Engineer: The target is a STAS domain-containing protein from Rhodospirillales.

Target sequence: MKYQVSEKGNTATARISGQMTFSDRGEVSGLALALTRGNLPEIVVDLSAVEYIDSAGLGVLLILREAAQEKGRTITLTGMTGSVKEVLDLACFDTLFTFKS

Starting nanobody, numbered sequentially along the chain: EVQLVESGGGLVQPGGSLRLSCAASGRIPSILRMGWFRQAPGKGRELVASINADSSSPYYPDSVEGRFTISRDNAKRMVYLQMNSLRAEDTAVYYCAAIVEGGGGGLRAYWGQGTQVTVSS

The two are predicted to dock like this:
Amino acid sequence: MKYQVSEKGNTATARISGQMTFSDRGEVSGLALALTRGNLPEIVVDLSAVEYIDSAGLGVLLILREAAQEKGRTITLTGMTGSVKEVLDLACFDTLFTFKS
Amino acid sequence: EVQLVESGGGLVQPGGSLRLSCAASGRIPSILRMGWFRQAPGKGRELVASINADSSSPYYPDSVEGRFTISRDNAKRMVYLQMNSLRAEDTAVYYCAAIVEGGGGGLRAYWGQGTQVTVSS
């Protein structure tokens, strides 16, 4: 997993690329910190460059959601297409996150 | 490869019941979650029930809660959707779907071809 975090207006955005597979807990904690330390009310996770996701990748998204909830921030998933979109729909992630095209 | 085949669709009167079945076949190394989607004419595809491989954590949207029940029979490699108190707005093509973890670790969704459910007097 590779990511870039940017802040613009009221929104902190993480653009994730490559394969959302994960074996390093420090990487997830760093991402969660980067998204929340700016005190911005909106968090966006951009999945448009994600090629595929595994069960650990779903866990990453859940950890980010928990971090956002702890700070009272909103969290939105955007840009998911193809098999990633289908997996997230079946996993009911639209009940846990806001989805935005 | 995973193959999903739906059955049990048909024509039913309002207030009636139908039971949809989905048979999973082929190489099934790791199904994590299965569910049912529906698509009415001119509408997007909508999740109507899903459940974990171990039959835990069933989910239903408000539009079907209390009327639809998803269940699994792992020995027969089947998933079922019991639909009660059917309404005209339940008319759609119903699709079975599964999240499968492949040998490379990636998750993929597999879909059946769909079965038509028509609720009409």

Analyst: Every structure and every effect on binding discussed here is computed, not measured.

Engineer: Does Leu107His, in the nanobody's CDR3, undermine whatever hold the starting design has on the target?

Analyst: Yes, it is predicted to undermine it. Neither version settles into a reliable pose, so no contact explains the cost of trading a hydrophobic side chain for a polar ring. The starting design remains the reference, the best design so far.

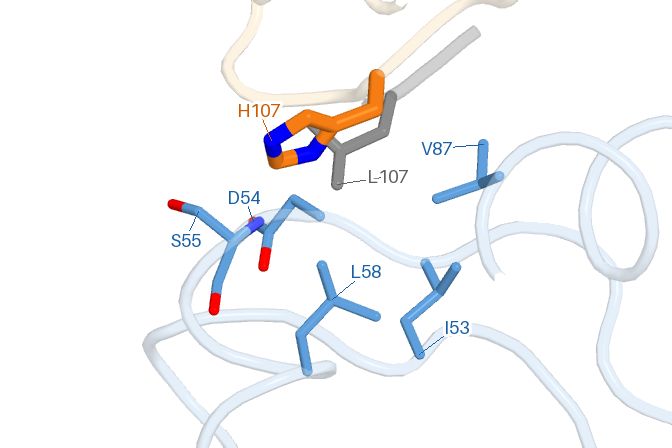
Binder mutation Leu107His, with the old side chain in gray, the new one in orange, and target residues Ile53, Asp54, Ser55, Leu58 and Val87 in blue. Each close-up shows one of several predicted models, with close polar atoms joined by dashes; only those that persist from model to model count as bonds in the text.

Engineer: Do Arg33Tyr in CDR1 and Gly106His in CDR3 together strengthen or weaken the complex?

Analyst: They weaken the modelled complex. One removes a positive charge and the other puts a ring on a flexible glycine position, but the placement stays uncertain and neither can be blamed alone.

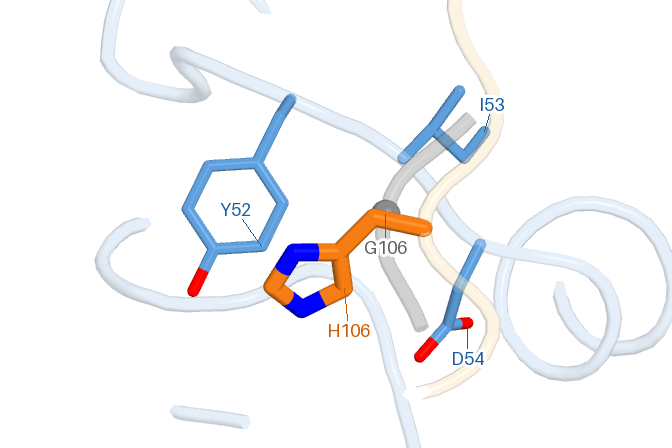
Binder mutation Gly106His with target residues Tyr52, Ile53 and Asp54.

Engineer: Characterise the binding outcome of Tyr59Phe in CDR2.

Analyst: Predicted binding is essentially unchanged. The ring, now without its hydroxyl, rests against target Cys92 and Thr95, whereas the reference offers no dependable pose to compare. With no clear gain, Tyr59 stays.

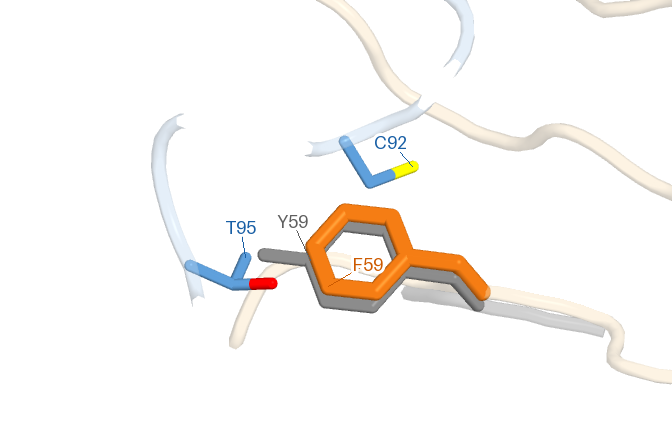
Binder mutation Tyr59Phe with target residues Cys92 and Thr95.

Engineer: Is the effect of Leu107Trp in CDR3 on affinity positive, negative, or null?

Analyst: Negative, by the prediction. Neither design docks convincingly. Since histidine and tryptophan both fall short of leucine, this position may prefer an aliphatic side chain to a ring.

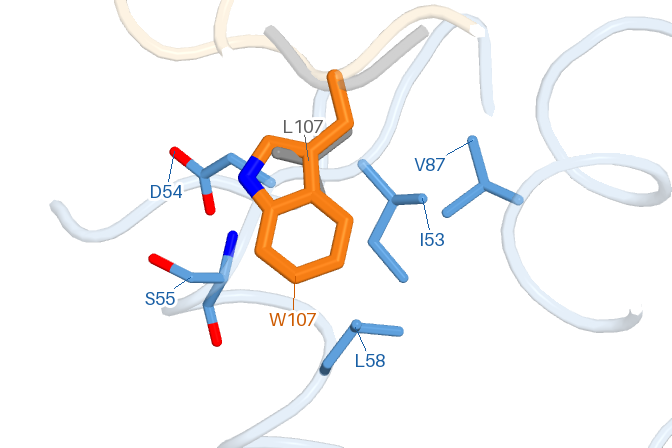
Binder mutation Leu107Trp with target residues Ile53, Asp54, Ser55, Leu58 and Val87.

Engineer: Does Gly35Asp in CDR1 undermine the reference?

Analyst: Yes, expected binding drops. There are no trustworthy contacts before or after. A charged side chain may be hard to accommodate where glycine has none, but that is only an inference.

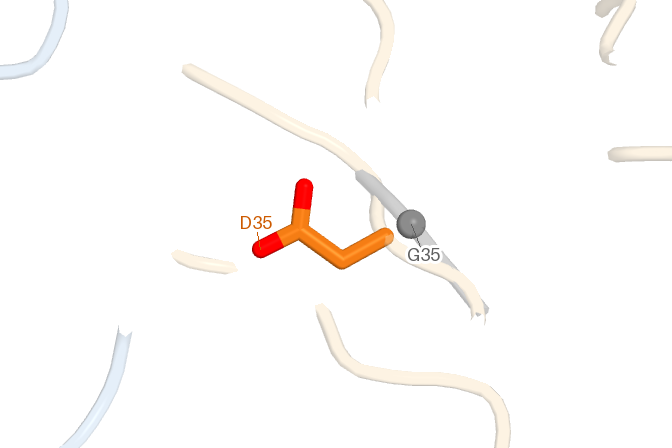
Binder mutation Gly35Asp, with the old binder laid onto the new pose and no target residue near enough to draw.

Engineer: Does Ala109His in CDR3 strengthen or weaken the complex?

Analyst: It is predicted to weaken it. A methyl group gives way to a larger, polar ring, but with both poses uncertain, I cannot tie the loss to a contact.

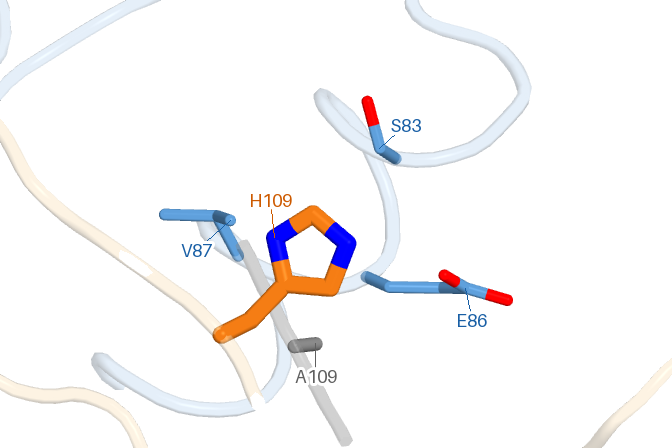
Binder mutation Ala109His with target residues Ser83, Glu86 and Val87.

Engineer: How would you characterise Tyr59Pro in CDR2 combined with Leu107Asp in CDR3?

Analyst: Impaired binding, as computed. Proline removes an aromatic ring and constrains the backbone, while aspartate puts a charge in place of a hydrophobic group. Either could be costly, and the unresolved pose does not separate them.

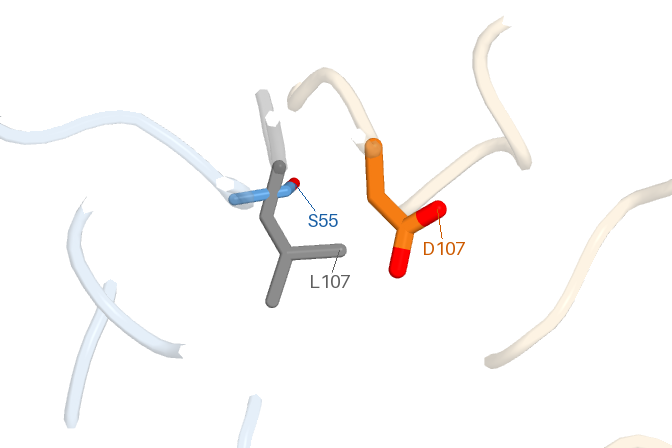
Binder mutation Leu107Asp with target residue Ser55, the old binder laid onto the new pose.

Engineer: Is the joint effect of Gly106Leu and Leu107Gln in CDR3 positive, negative, or null?

Analyst: Negative for predicted affinity, again without a credible pose on either side. Every replacement of binder Leu107 so far appears in a poorer mutant, which suggests the leucine matters, though here Gly106Leu could share the blame.

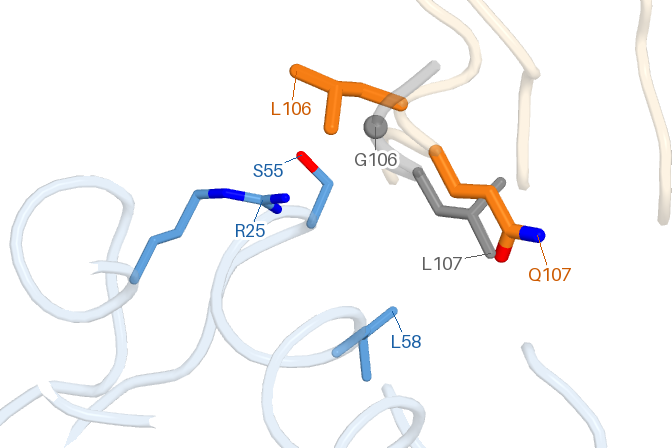
Binder mutations Leu107Gln and Gly106Leu with target residues Arg25, Ser55 and Leu58, the old binder laid onto the new pose.

Engineer: Does Arg33Phe in CDR1 set the reference back?

Analyst: Yes, modelled binding suffers. This time the arginine is replaced on its own, so its charge or flexible reach may be useful. Neither pose is firm enough to identify a partner on the target.

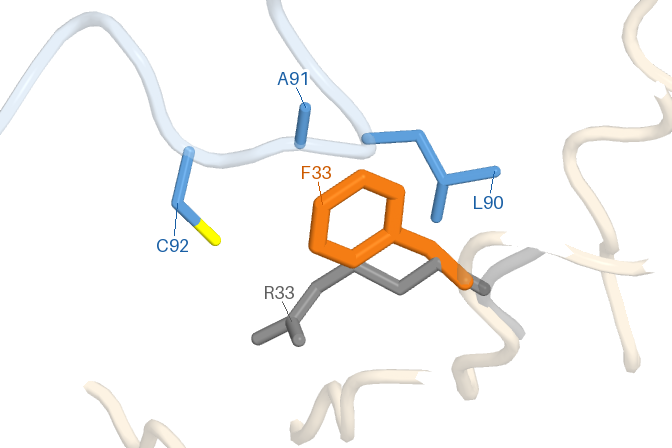
Binder mutation Arg33Phe with target residues Leu90, Ala91 and Cys92.

Engineer: Does Ser50Met in CDR2 make the complex stronger or weaker?

Analyst: Weaker, in the prediction. A small hydrogen-bonding side chain becomes a longer, nonpolar one. The docking is too uncertain in both designs to say whether the bulk or the missing hydroxyl is responsible.

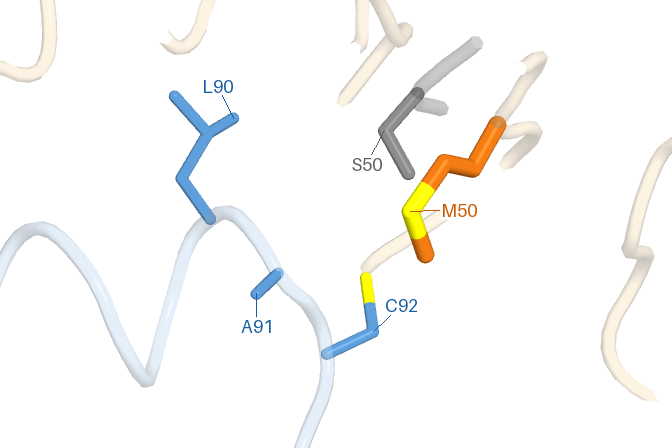
Binder mutation Ser50Met with target residues Leu90, Ala91 and Cys92.

Engineer: Characterise the outcome of Gly104Trp in CDR3.

Analyst: Computed binding is about the same. The reference has no settled pose, and the mutant's tryptophan finds no consistent partner on the target despite its large surface. The starting design is still the reference.

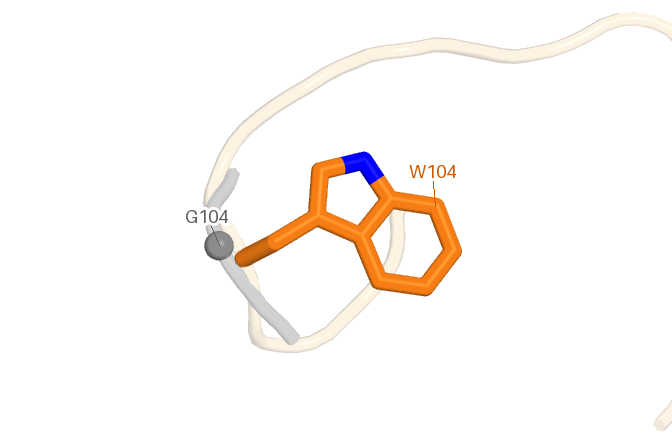
Binder mutation Gly104Trp, with no target residue near enough to draw.

Engineer: Is the effect of Gly102Leu in CDR3 on affinity positive, negative, or null?

Analyst: Positive, as predicted. Contacts do not explain it, because the old pose is unreliable and the new leucine makes no lasting contact with the target. Replacing glycine might narrow the range of shapes the loop adopts. This mutant becomes the reference.

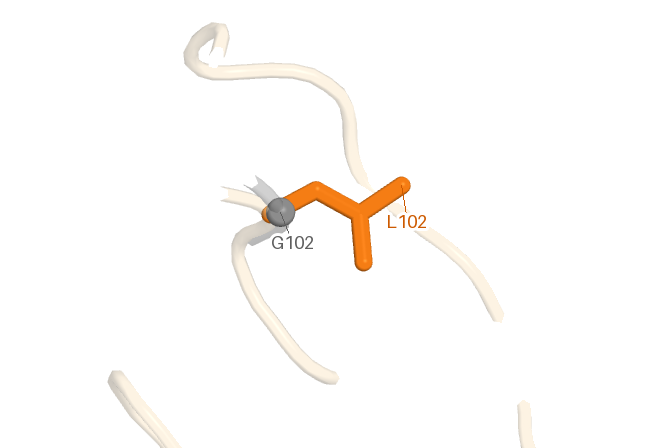
Binder mutation Gly102Leu, with no target residue close enough to show.

Engineer: Do the binder mutations Asp54Ala in CDR2 and Ala109Val in CDR3 undermine what this reference does well?

Analyst: No, they are predicted to build on it. Binder position 54 has no stable target contact in either form. Ala109 touches only target Glu86, while Val109 also reaches Val87 and Leu90 in the same helix. Elsewhere, binder Arg45 gains a salt bridge with target Glu86, and binder Arg33 packs against target Leu90 instead of hydrogen bonding to its backbone.

Valine's branched, nonpolar side chain plausibly suits that hydrophobic patch, but the mutations arrive together, so neither earns sole credit. Both join Gly102Leu in the reference.

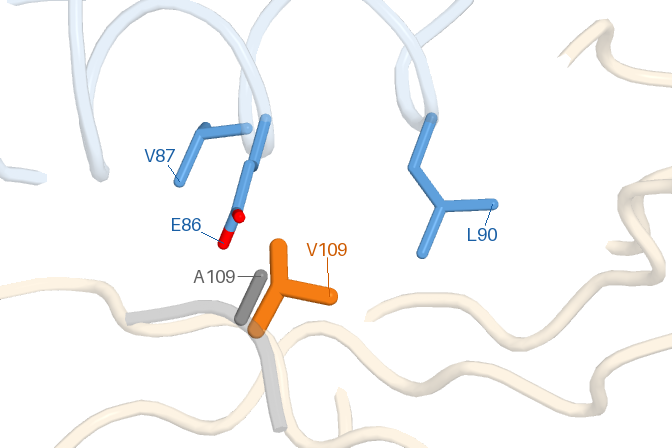
Binder mutation Ala109Val with target residues Glu86, Val87 and Leu90.

Engineer: Does Val109Met in CDR3 strengthen or weaken the complex?

Analyst: It greatly weakens the predicted complex. Methionine still meets target Glu86, Val87 and Leu90, but other contacts shift. Binder Leu107 loses its backbone-to-backbone hydrogen bond with target Ile53 and its packing against target Val87, and binder Trp111 loses a hydrogen bond to target Glu86.

The gains do not compensate. Binder Arg33 recovers its hydrogen bond to the backbone of target Leu90 and touches target Ala91, while binder Phe37 meets target Glu86. My inference is that the longer side chain keeps its own partners at the cost of unseating the neighbouring stretch of loop.

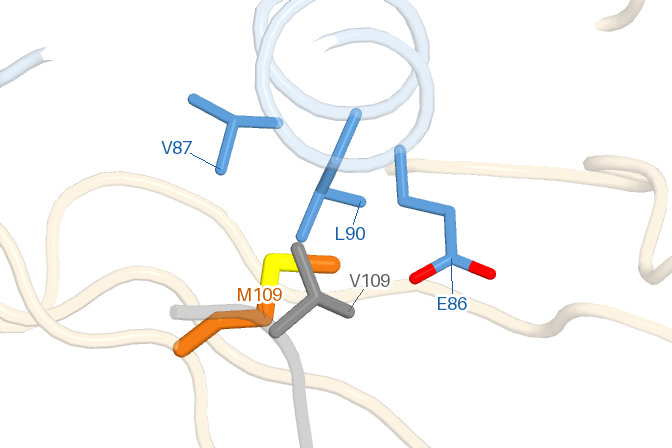
Binder mutation Val109Met with target residues Glu86, Val87 and Leu90.

Engineer: Characterise the binding outcome of Val109Glu at the same position.

Analyst: Severely impaired binding is predicted. Where valine sits against target Glu86, Val87 and Leu90, the mutant can no longer be placed with confidence. A carboxylate would probably be repelled by that glutamate and poorly suited to the two hydrophobic residues. Val109 stays.

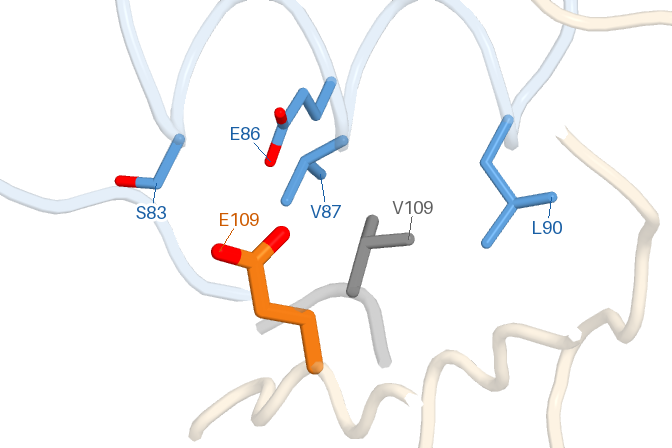
Binder mutation Val109Glu with target residues Ser83, Glu86, Val87 and Leu90.

Engineer: Is the effect of Gly106Pro in CDR3 positive, negative, or null?

Analyst: Positive for computed affinity. Glycine only grazes the target loop at Tyr52, Ile53 and Asp54, whereas proline lies against Tyr52. Proline rings often pair well with aromatic side chains, and the stiffer backbone may also steady CDR3. The earlier histidine and leucine here come paired with other mutations, so they offer no clean comparison. Pro106 is carried into the reference.

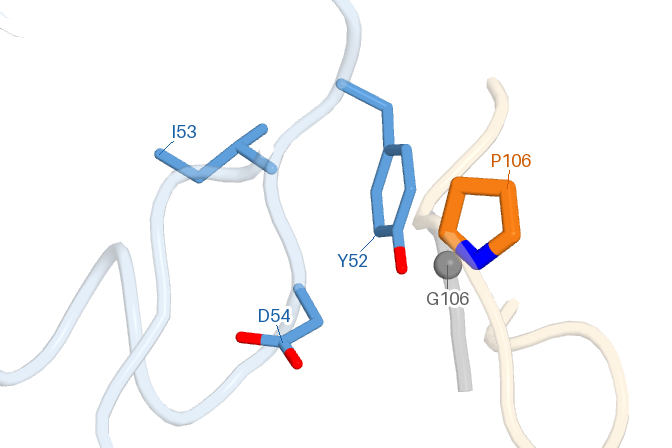
Binder mutation Gly106Pro with target residues Tyr52, Ile53 and Asp54.

Engineer: Does Asn52Asp, in the binder's CDR2, undermine what the reference does well?

Analyst: No, it keeps pace in predicted binding. Neither side chain engages the target consistently, which may be why the added charge matters little. The reference keeps its asparagine.

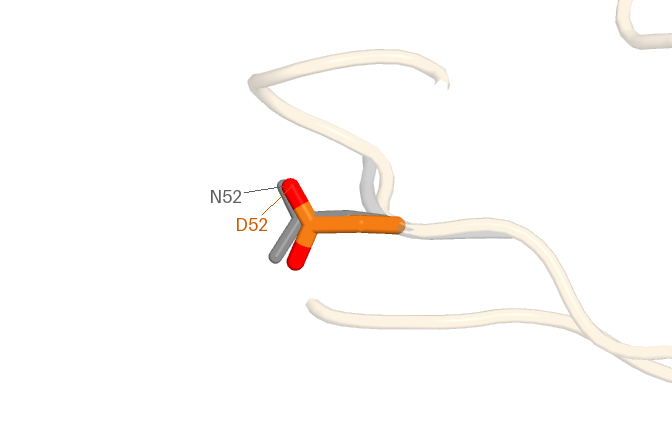
Binder mutation Asn52Asp, with no target residue near enough to draw.

Engineer: On the current reference, does Arg33Phe in CDR1 strengthen or weaken the complex?

Analyst: It weakens the modelled complex. Arginine lies against target Leu90 and Ala91, while phenylalanine keeps only Ala91. A long, flexible side chain seems to follow this surface better than a rigid ring, consistent with the same mutation's result on the starting design. Arg33 stays.

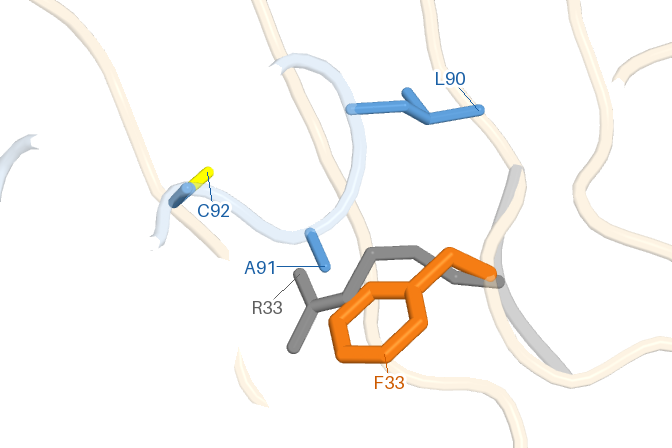
Binder mutation Arg33Phe with target residues Leu90, Ala91 and Cys92.

Engineer: Which design is best overall?

Analyst: The nanobody carrying Asp54Ala, Gly102Leu, Gly106Pro and Ala109Val. Its predicted binding is far better than the starting design's, although confidence in the interface is only moderate.

Final sequence: EVQLVESGGGLVQPGGSLRLSCAASGRIPSILRMGWFRQAPGKGRELVASINAASSSPYYPDSVEGRFTISRDNAKRMVYLQMNSLRAEDTAVYYCAAIVELGGGPLRVYWGQGTQVTVSS

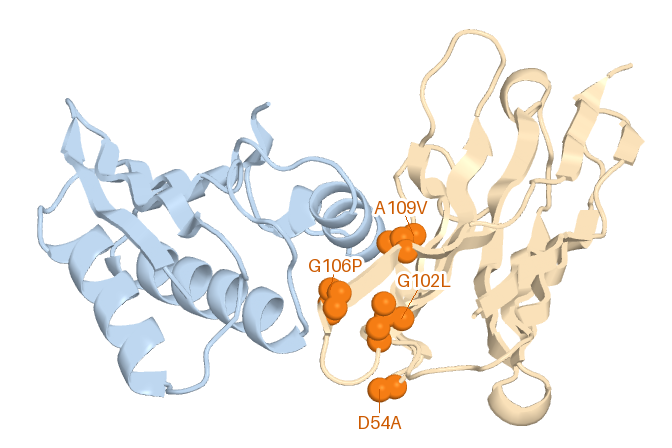
The whole final complex, with the target in pale blue, the binder in pale orange and the side chains that differ from the start as orange spheres.

Engineer: What does this target want from a binder?

Analyst: The predictions favor close, largely nonpolar packing along the target helix that runs through Glu86, Val87, Leu90 and Ala91. In the final model, binder Val109 covers target Glu86 and Val87, and binder Ile99 spans target Val87, Leu90 and Ala91. From the nanobody framework, Trp111 meets target Glu86 and Phe37 meets target Leu90. Binder Arg33 lies along target Leu90 and Ala91, and binder Ser50 hydrogen bonds to the backbone of that leucine. An aromatic ring at binder position 59, either tyrosine or phenylalanine, covers target Cys92 and Thr95.

They also favor a CDR3 seated against the target loop from Tyr52 to Asp54. Binder Pro106 rests on that tyrosine, and binder Glu101 hydrogen bonds to target Ser55. Binder Leu107 links the two regions, pairing its backbone with that of target Ile53 while touching target Asp54, Leu58 and Val87. Leucine is preferred to glycine at binder position 102, though no steady contact accounts for it.

On the binder, then, the predictions favor a compact hydrophobic residue at 109, proline at 106, leucine at 102 and 107, arginine at 33, serine at 50 and glycine at 35. They argue against aromatic rings at 33 or 107, aspartate at 35 and methionine at 50, and most strongly against a long or negatively charged side chain at 109.